# Nanobody variants against a DUF2218 domain-containing protein

The target is a DUF2218 domain-containing protein from Actinomycetes.

Target sequence: MLQPMDGIMTSTAHVTSDRPMRYGKQLASHFSHKIEASWNKDSATGTAVFPIADTSDSVRCDMSADEGQLVLVLNGPAEHIGQFEEIVARHLLRFAKPGELEVTFVRDNGESSAFVYEEE

Starting nanobody, numbered sequentially along the chain: QVQLQESGGGLVQPGGSLRLSCAASGFTVSMSSMSWVRQAPGEGREWVSFILPKSGDTLYADSVKGRFTIARDNVKNTLYLLMDSLKSDDTAVYYCAKVKGRYGMNDPGYWGQGTQVTVSS

Backbone model:
């Protein structure tokens, strides 16, 4: 197992979708109202930079649309990575119908978190 | 109403095997995000395994990868945890859980009363 950088964690989700470009753009656009975030339609990539309250640190989310999937890569302080996995997953799942998307983040230390939106 | 009933726990020697069962009612297991969660004495809750309804993909805590298998029986509406190569560190009460609402494997959800697994030499 590769050892992560001191205190920095990378977490990656490969979200299966027939509309990855749309979801990536929508996610970046949503976050751009409050934080530095953007989407580049030509490269089908985007970024969002989440400031960590009361610190000078941040968690960066790189987004890329590939055929059949949206790839989300979070990078930042390990103690905060889980918070932003949840924030990103929750917002993405809101754009979709219940059951349409499944979001699984896998960290570079092998830990995983899965997020779903299910009908009540 | 959602109901979950675990069974199959017991006392087993290190290296042994057990199959836990979770009989579910009030919902369809194959259409739900389901997990196994365990709690050792004096510890917090630890997720063990997760199965996604649409893809059928399975996830495992690092501590159990290669030894445990989560599975579903759609005819019996039952979730299973097949445990091999058991270690003393696996001693815990094991809960079957169903996700409630939008959250993942760490969310409060529905779970049963649990089944005790004890691994002792």
């Amino acid at each position: 197992m590769l050892q992560p950088m001191d205190g920095i964690m990378t977490s990656t989700a490969h979200v299966t979708s027939d509309r990855p470009m749309r979801y990536g753009k929508q996610l970046a656009s949503h976050f751009s109202h409050k934080i530095e975030a953007s989407w580049n339609k030509d490269s089908a990539t985007g970024t969002a930079v989440f400031p960590i309250a009361d610190t000078s640190d941040s968690v960066r989310c790189d987004m890329s649309a590939d055929e059949g999937q949206l790839v989300l890569v979070l990078n930042g302080p390990a103690e905060h990575i889980g918070q932003f996995e949840e924030i990103v997953a929750r917002h993405l799942l809101r754009f979709a119908k219940p059951g349409e998307l499944e979001v699984t983040f896998v960290r570079d230390n092998g830990e995983s978190s899965a997020f779903v939106y299910e009908e009540e | 109403q959602v109901q979950l009933q675990e069974s199959g726990g017991g006392l087993v020697q290190p290296g042994g095997s057990l199959r836990l069962s979770c009989a579910a009612s009030g919902f369809t297991v194959s259409m739900s995000s389901m997990s196994w969660v365990r709690q050792a004495p004096g510890e917090g809750r630890e997720w063990v395994s997760f199965i996604l309804p649409k893809s059928g993909d399975t996830l495992y805590a690092d501590s159990v990868k290669g030894r445990f298998t989560i599975a579903r029986d759609n005819v019996k509406n039952t979730l299973y945890l097949l445990m091999d190569s058991l270690k003393s560190d696996d001693t815990a009460v094991y809960y079957c859980a169903k996700v409630k609402g939008r959250y993942g494997m760490n969310d409060p959800g529905y779970w049963g009363q649990g089944t005790q697994v004890t691994v002792s030499s």

All structures here are computer models, and the effects on binding are predicted from them, not measured.

## CDR3 and CDR2

The first design makes the substitution Arg102Met in the binder's CDR3. The starting nanobody has no reliable pose, so the arginine's contacts are unknown. The variant ranks better and is carried forward. Met102 lies against the target's helical Arg90, Leu93 and Arg94 and its strand residue Tyr117, with a backbone hydrogen bond to Arg90. A neutral, hydrophobic side chain probably suits this patch better than another positive charge.

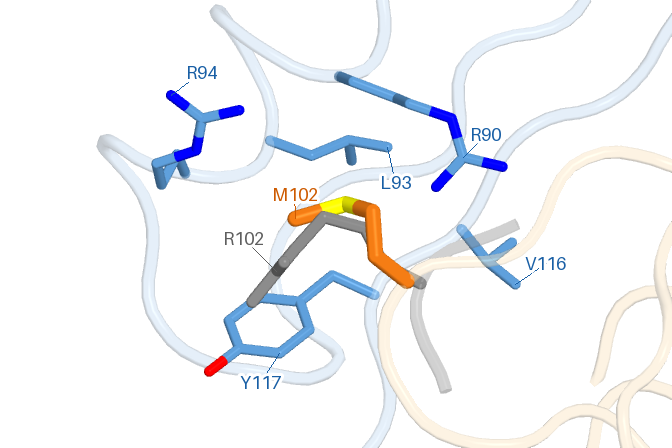
Arg102Met beside target Arg90, Leu93, Arg94 and Tyr117, with the old side chain gray, the new one orange and target residues blue. Only one of the repeated predictions is pictured each time, with dashes for its possible hydrogen bonds; the discussion ignores those that don't recur across predictions.

Next come Lys54Asn and Tyr103Ala together. In CDR2, Lys54 hydrogen-bonds to the backbone of target Glu100 and contacts Glu102, while Tyr103 pairs backbone to backbone with target Val116. The modelled interface improves greatly, making this the best design so far. Asn54 bonds to the backbone of target Gly99 instead and retains Glu102, and Ala103 preserves the pairing. These contacts don't reveal which substitution is responsible.

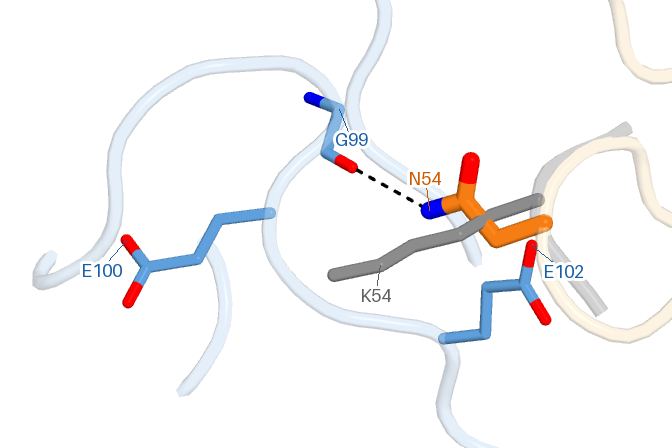
Lys54Asn near target Gly99, Glu100 and Glu102.

## Around target Glu102 and Glu118

Ser32His and Ser55Tyr replace a CDR1 serine that grazes target Glu118 and a CDR2 serine that hydrogen-bonds to target Glu102 through backbone and side chain. This design ranks far worse. It has no dependable pose; either ring might crowd the interface.

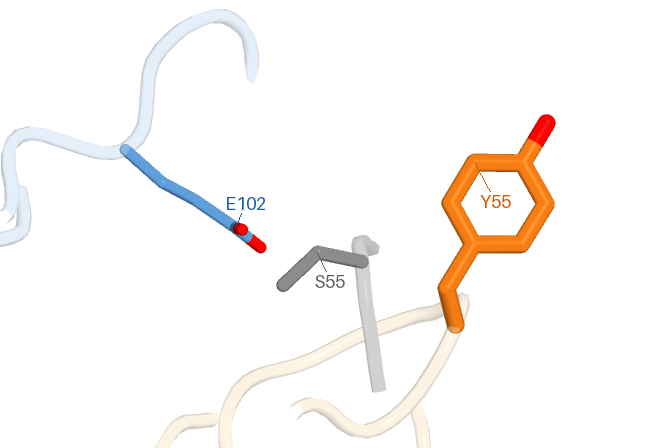
Ser55Tyr overlaid on the earlier pose, beside target Glu102.

Gly101Phe changes a CDR3 glycine whose backbone pairs with that of target Glu118. It scores far below the best design so far and cannot be placed reliably. There may be no room for a side chain here.

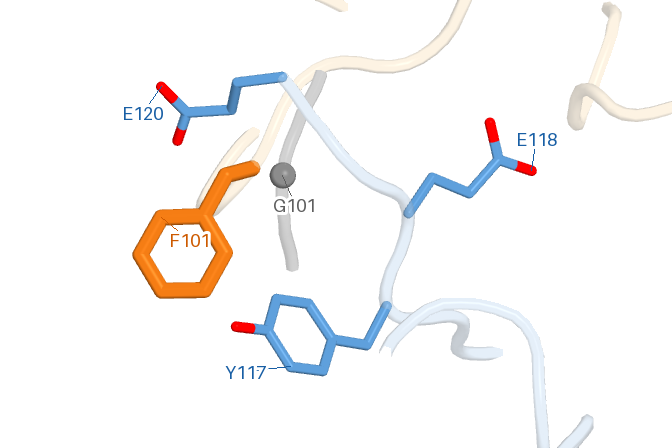
Gly101Phe overlaid on the earlier pose, near target Tyr117, Glu118 and Glu120.

## The target's helix and strand, with the CDR2 flank

Asn54Gln is combined with Gly104Phe. Asn54 bonds to target Gly99 and Glu102, and Gly104 brushes target Arg90, Ala114 and Phe115. Predicted affinity is much lower. Gln54 keeps the asparagine's contacts, while Phe104 leans on target Glu86 and Phe115. Binder Lys98 loses its salt bridge to target Glu118, and Met102 its hydrogen bond to target Arg90. The ring may displace CDR3, though its effect isn't isolated.

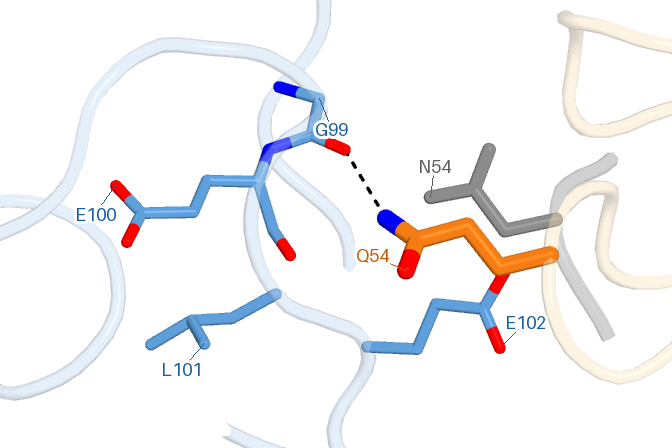
Asn54Gln near target Gly99, Glu100, Leu101 and Glu102.

Gly104Ser alters only that lightly contacting glycine. The modelled interface deteriorates sharply, leaving no trustworthy pose. Since serine is small, I suspect the loop needs either glycine's minimal size or its backbone freedom.

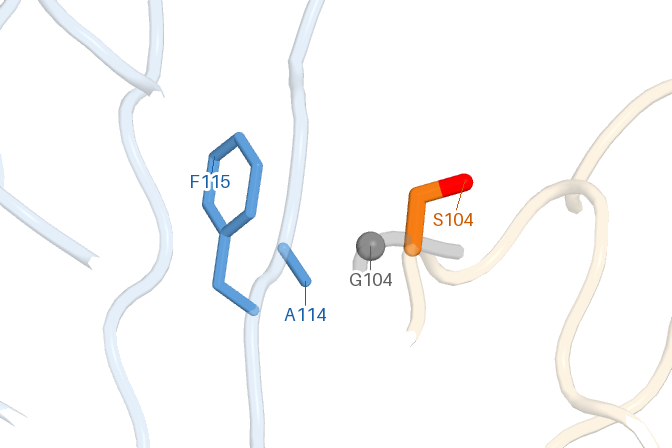
Gly104Ser beside target Ala114 and Phe115.

Met102Arg puts arginine back where methionine rests against the target's helix and Tyr117. The design ranks far worse and its pose becomes uncertain, consistent with repulsion by target Arg90 and Arg94.

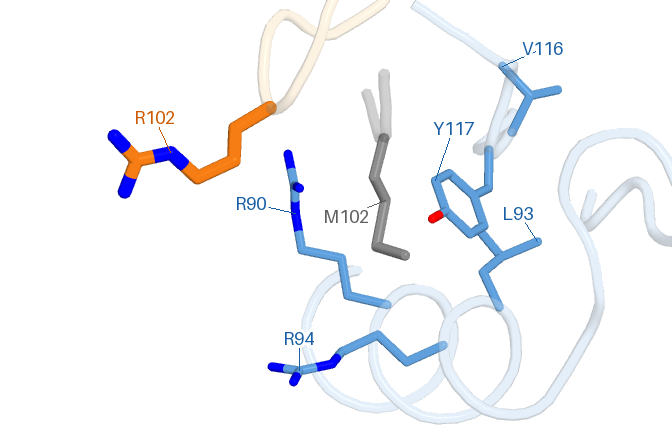
Met102Arg overlaid on the earlier pose, near target Arg90, Leu93, Arg94 and Tyr117.

Ala103Tyr restores tyrosine at the backbone pairing with target Val116. It is computed to be strongly unfavorable. The pairing survives and the ring touches Val116, but binder Lys98 loses its salt bridge, perhaps because the bulk shifts CDR3. This points to alanine as the source of the earlier double substitution's gain.

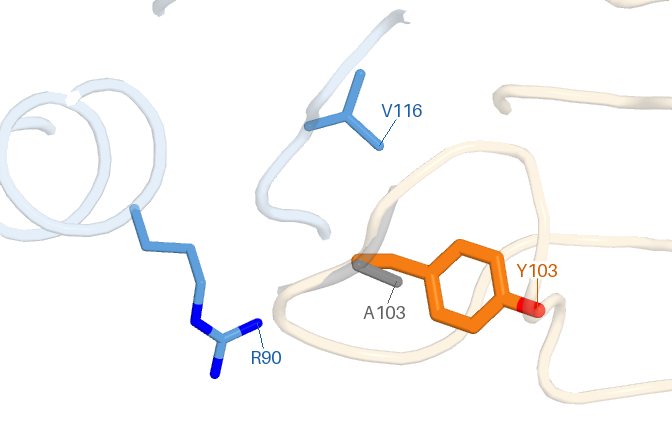
Ala103Tyr beside target Arg90 and Val116.

Phe50Asn and Lys100Arg replace binder residues that touch target Ala114 and Glu120, respectively. The pair scores far below the best design so far, with no credible pose. Losing the phenylalanine's hydrophobic surface is a plausible cause, but the arginine could contribute.

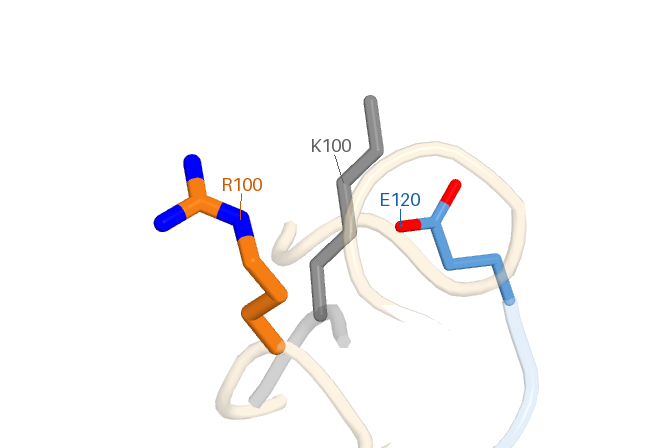
Lys100Arg overlaid on the earlier pose, beside target Glu120.

## The target's acidic loop and strand surface

Asn54Lys reinstates lysine where asparagine bonds to target Gly99 and Glu102. Predicted affinity is higher, and this becomes the best design so far. Lys54 again reaches the backbone of target Glu100 while holding Glu102, and its positive charge probably complements both glutamates. Of the earlier pair, only Tyr103Ala remains.

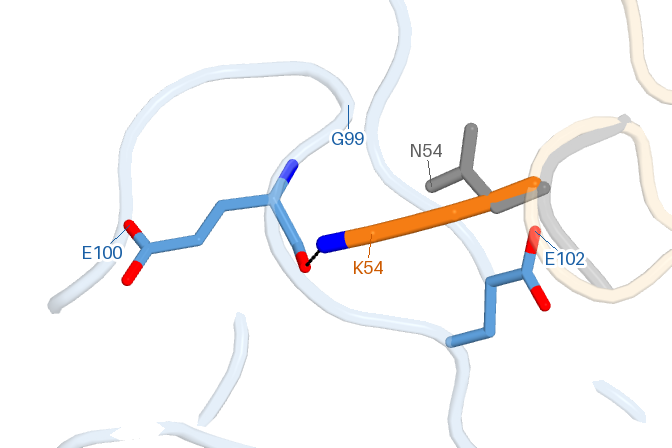
Asn54Lys near target Gly99, Glu100 and Glu102.

Val99Ala shortens a CDR3 side chain nestled against target Val116 and Glu118. The design ranks worse. Alanine only skims those residues, suggesting that valine's branches fill useful space.

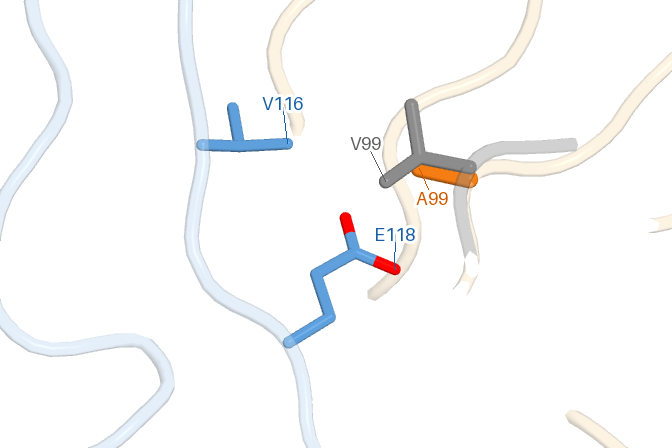
Val99Ala beside target Val116 and Glu118.

With Ser55Glu, the serine hydrogen-bonded to target Glu102 becomes a glutamate. Predicted affinity is far lower, and no reliable pose emerges. A longer, negatively charged side chain would likely both crowd and repel that partner.

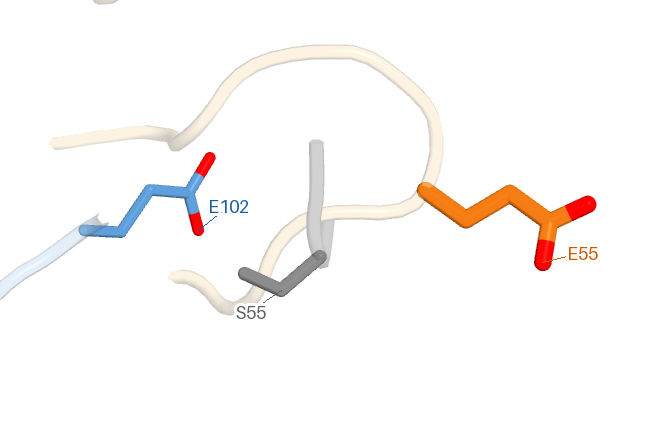
Ser55Glu overlaid on the earlier pose, beside target Glu102.

Met105Ala trims a CDR3 residue that covers target Ser113 and Ala114 and pairs with the latter's backbone. The modelled interface deteriorates. Ala105 retains the Ala114 interactions but no longer reaches Ser113. Binder Leu52 gains contact with target Ala114, while binder Ser33 loses a hydrogen bond to target Glu118 and binder Leu59 leaves target Thr104. Methionine's length seems to help seat the neighboring loops.

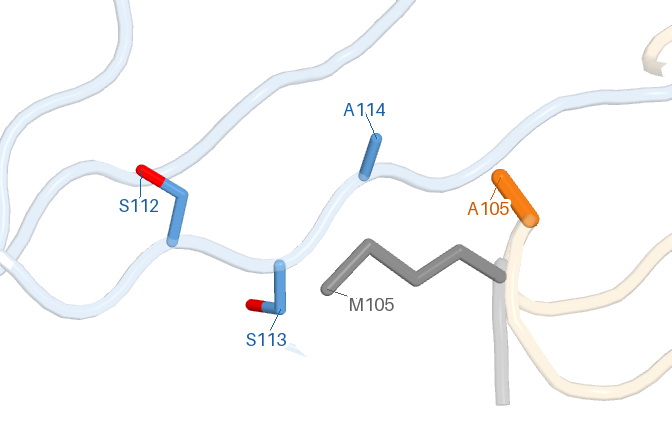
Met105Ala along target Ser112, Ser113 and Ala114.

## CDR1 and CDR3 around target Glu118

Ser32Phe replaces the serine that just reaches target Glu118. It ranks far worse. The ring lies against Glu118 and binder Asp107 gains a salt bridge to target Arg90, but binder Lys98 loses its own. The binder's Leu59 and Lys100 also part from target Thr104 and Glu120, and its Asp62 approaches the like-charged target Glu111. The ring probably tilts the whole nanobody.

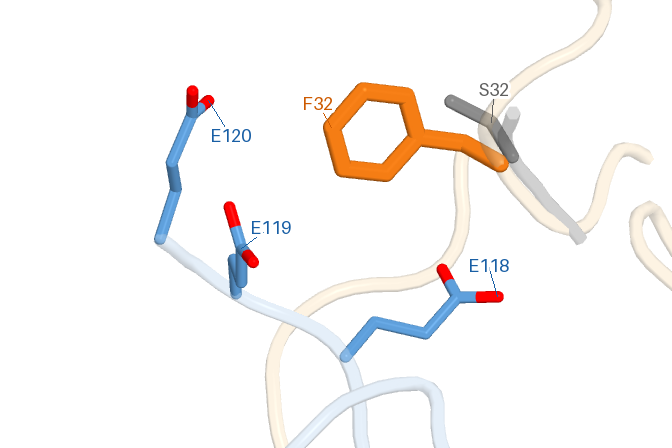
Ser32Phe near target Glu118, Glu119 and Glu120.

Ser32His changes the same serine beside target Glu118, this time without Ser55Tyr. It scores below the best design so far. His32 hydrogen-bonds to Glu118, yet binder Lys98 again loses its salt bridge. Both rings at this position appear to gain a local contact at the expense of a more valuable one.

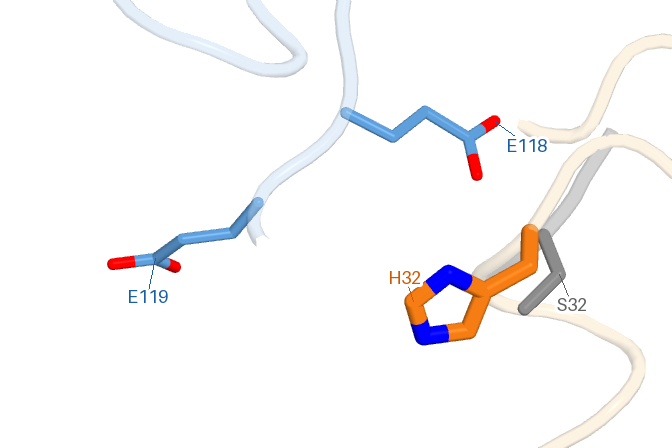
Ser32His beside target Glu118 and Glu119.

Gly101Ala adds a methyl group to the binder residue paired with the backbone of target Glu118. It is computed to be highly unfavorable. As with phenylalanine, the pose is unresolved, suggesting a tight space or a backbone conformation suited to glycine.

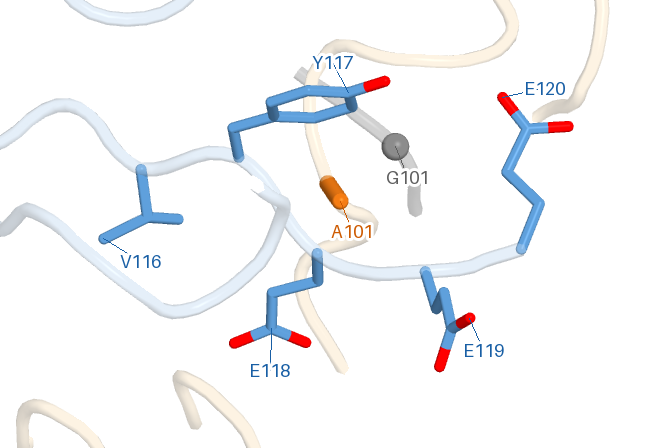
Gly101Ala overlaid on the earlier pose, along target Val116 to Glu120.

Ser33Ala removes the hydroxyl from a CDR1 residue that touches target Val116 and bonds to Glu118 through side chain and backbone. The modelled interface improves, and the substitution is kept. Ala33 retains the Val116 contact and the backbone bond, while binder Ser32 now hydrogen-bonds to Glu118. The neighbor apparently takes over the polar role, leaving a methyl better matched to the valine.

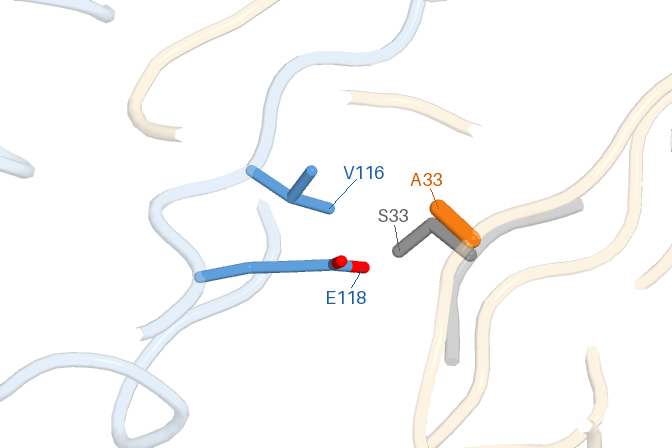
Ser33Ala beside target Val116 and Glu118.

Val99Arg and Met102Phe change the valine against target Val116 and Glu118 and the methionine against the target's helix and Tyr117. This design ranks far worse. Arg99 hardly reaches Glu118. Phe102 keeps target Arg90 and Leu93 but trades Arg94 and Tyr117 for Glu86, Ala89 and Phe115, and the backbone bond to Arg90 disappears. Binder Leu52 and Leu59 meet target Ala114, Leu59 leaves target Thr104, and binder Ser32 loses its hydrogen bond. The interface seems to shift, though neither substitution can be blamed alone.

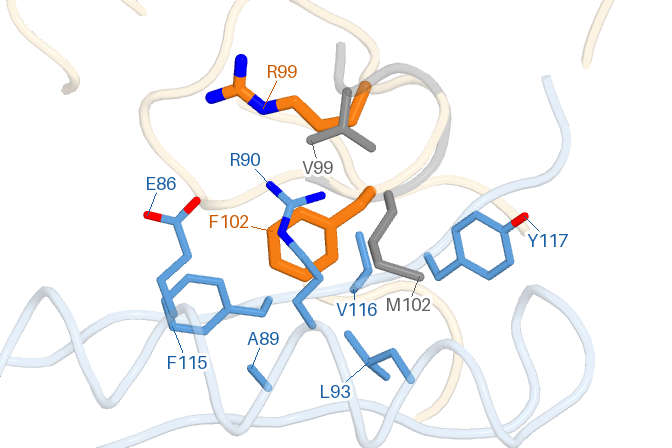
Val99Arg and Met102Phe near target Glu86, Arg90, Leu93, Phe115 and Val116.

## The whole interface

The best design overall carries Ser33Ala, Arg102Met and Tyr103Ala. It ranks far better than the start, and its interface is modelled with confidence.

Final sequence: QVQLQESGGGLVQPGGSLRLSCAASGFTVSMSAMSWVRQAPGEGREWVSFILPKSGDTLYADSVKGRFTIARDNVKNTLYLLMDSLKSDDTAVYYCAKVKGMAGMNDPGYWGQGTQVTVSS

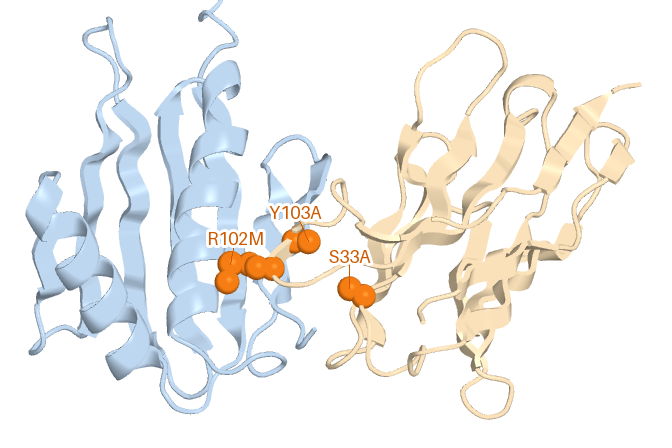
The final complex, with the target pale blue, the binder pale orange and side chains that differ from the start as orange spheres.

The predictions favor a CDR3 that runs along the target's strand, with binder Gly101, Ala103 and Met105 pairing through their backbones with target Glu118, Val116 and Ala114. In this loop they prefer glycine at 101 and 104, alanine over tyrosine at 103, and the hydrophobic reach of Val99 and Met105. Flexible, uncharged Met102 suits the target's helix, where binder Asp107 also forms a salt bridge to Arg90.

Around target Glu118, the favored binder has small residues, Ser32 and Ala33, and an intact Lys98 salt bridge. In CDR2, positive Lys54 and small, polar Ser55 meet the acidic patch at target Glu100 and Glu102, with binder Phe50, Leu52 and Leu59 providing nearby packing.

The predictions disfavor binders with arginine at 102, glutamate at 55, rings at 32 or 103, or side chains in place of the glycines at 101 and 104.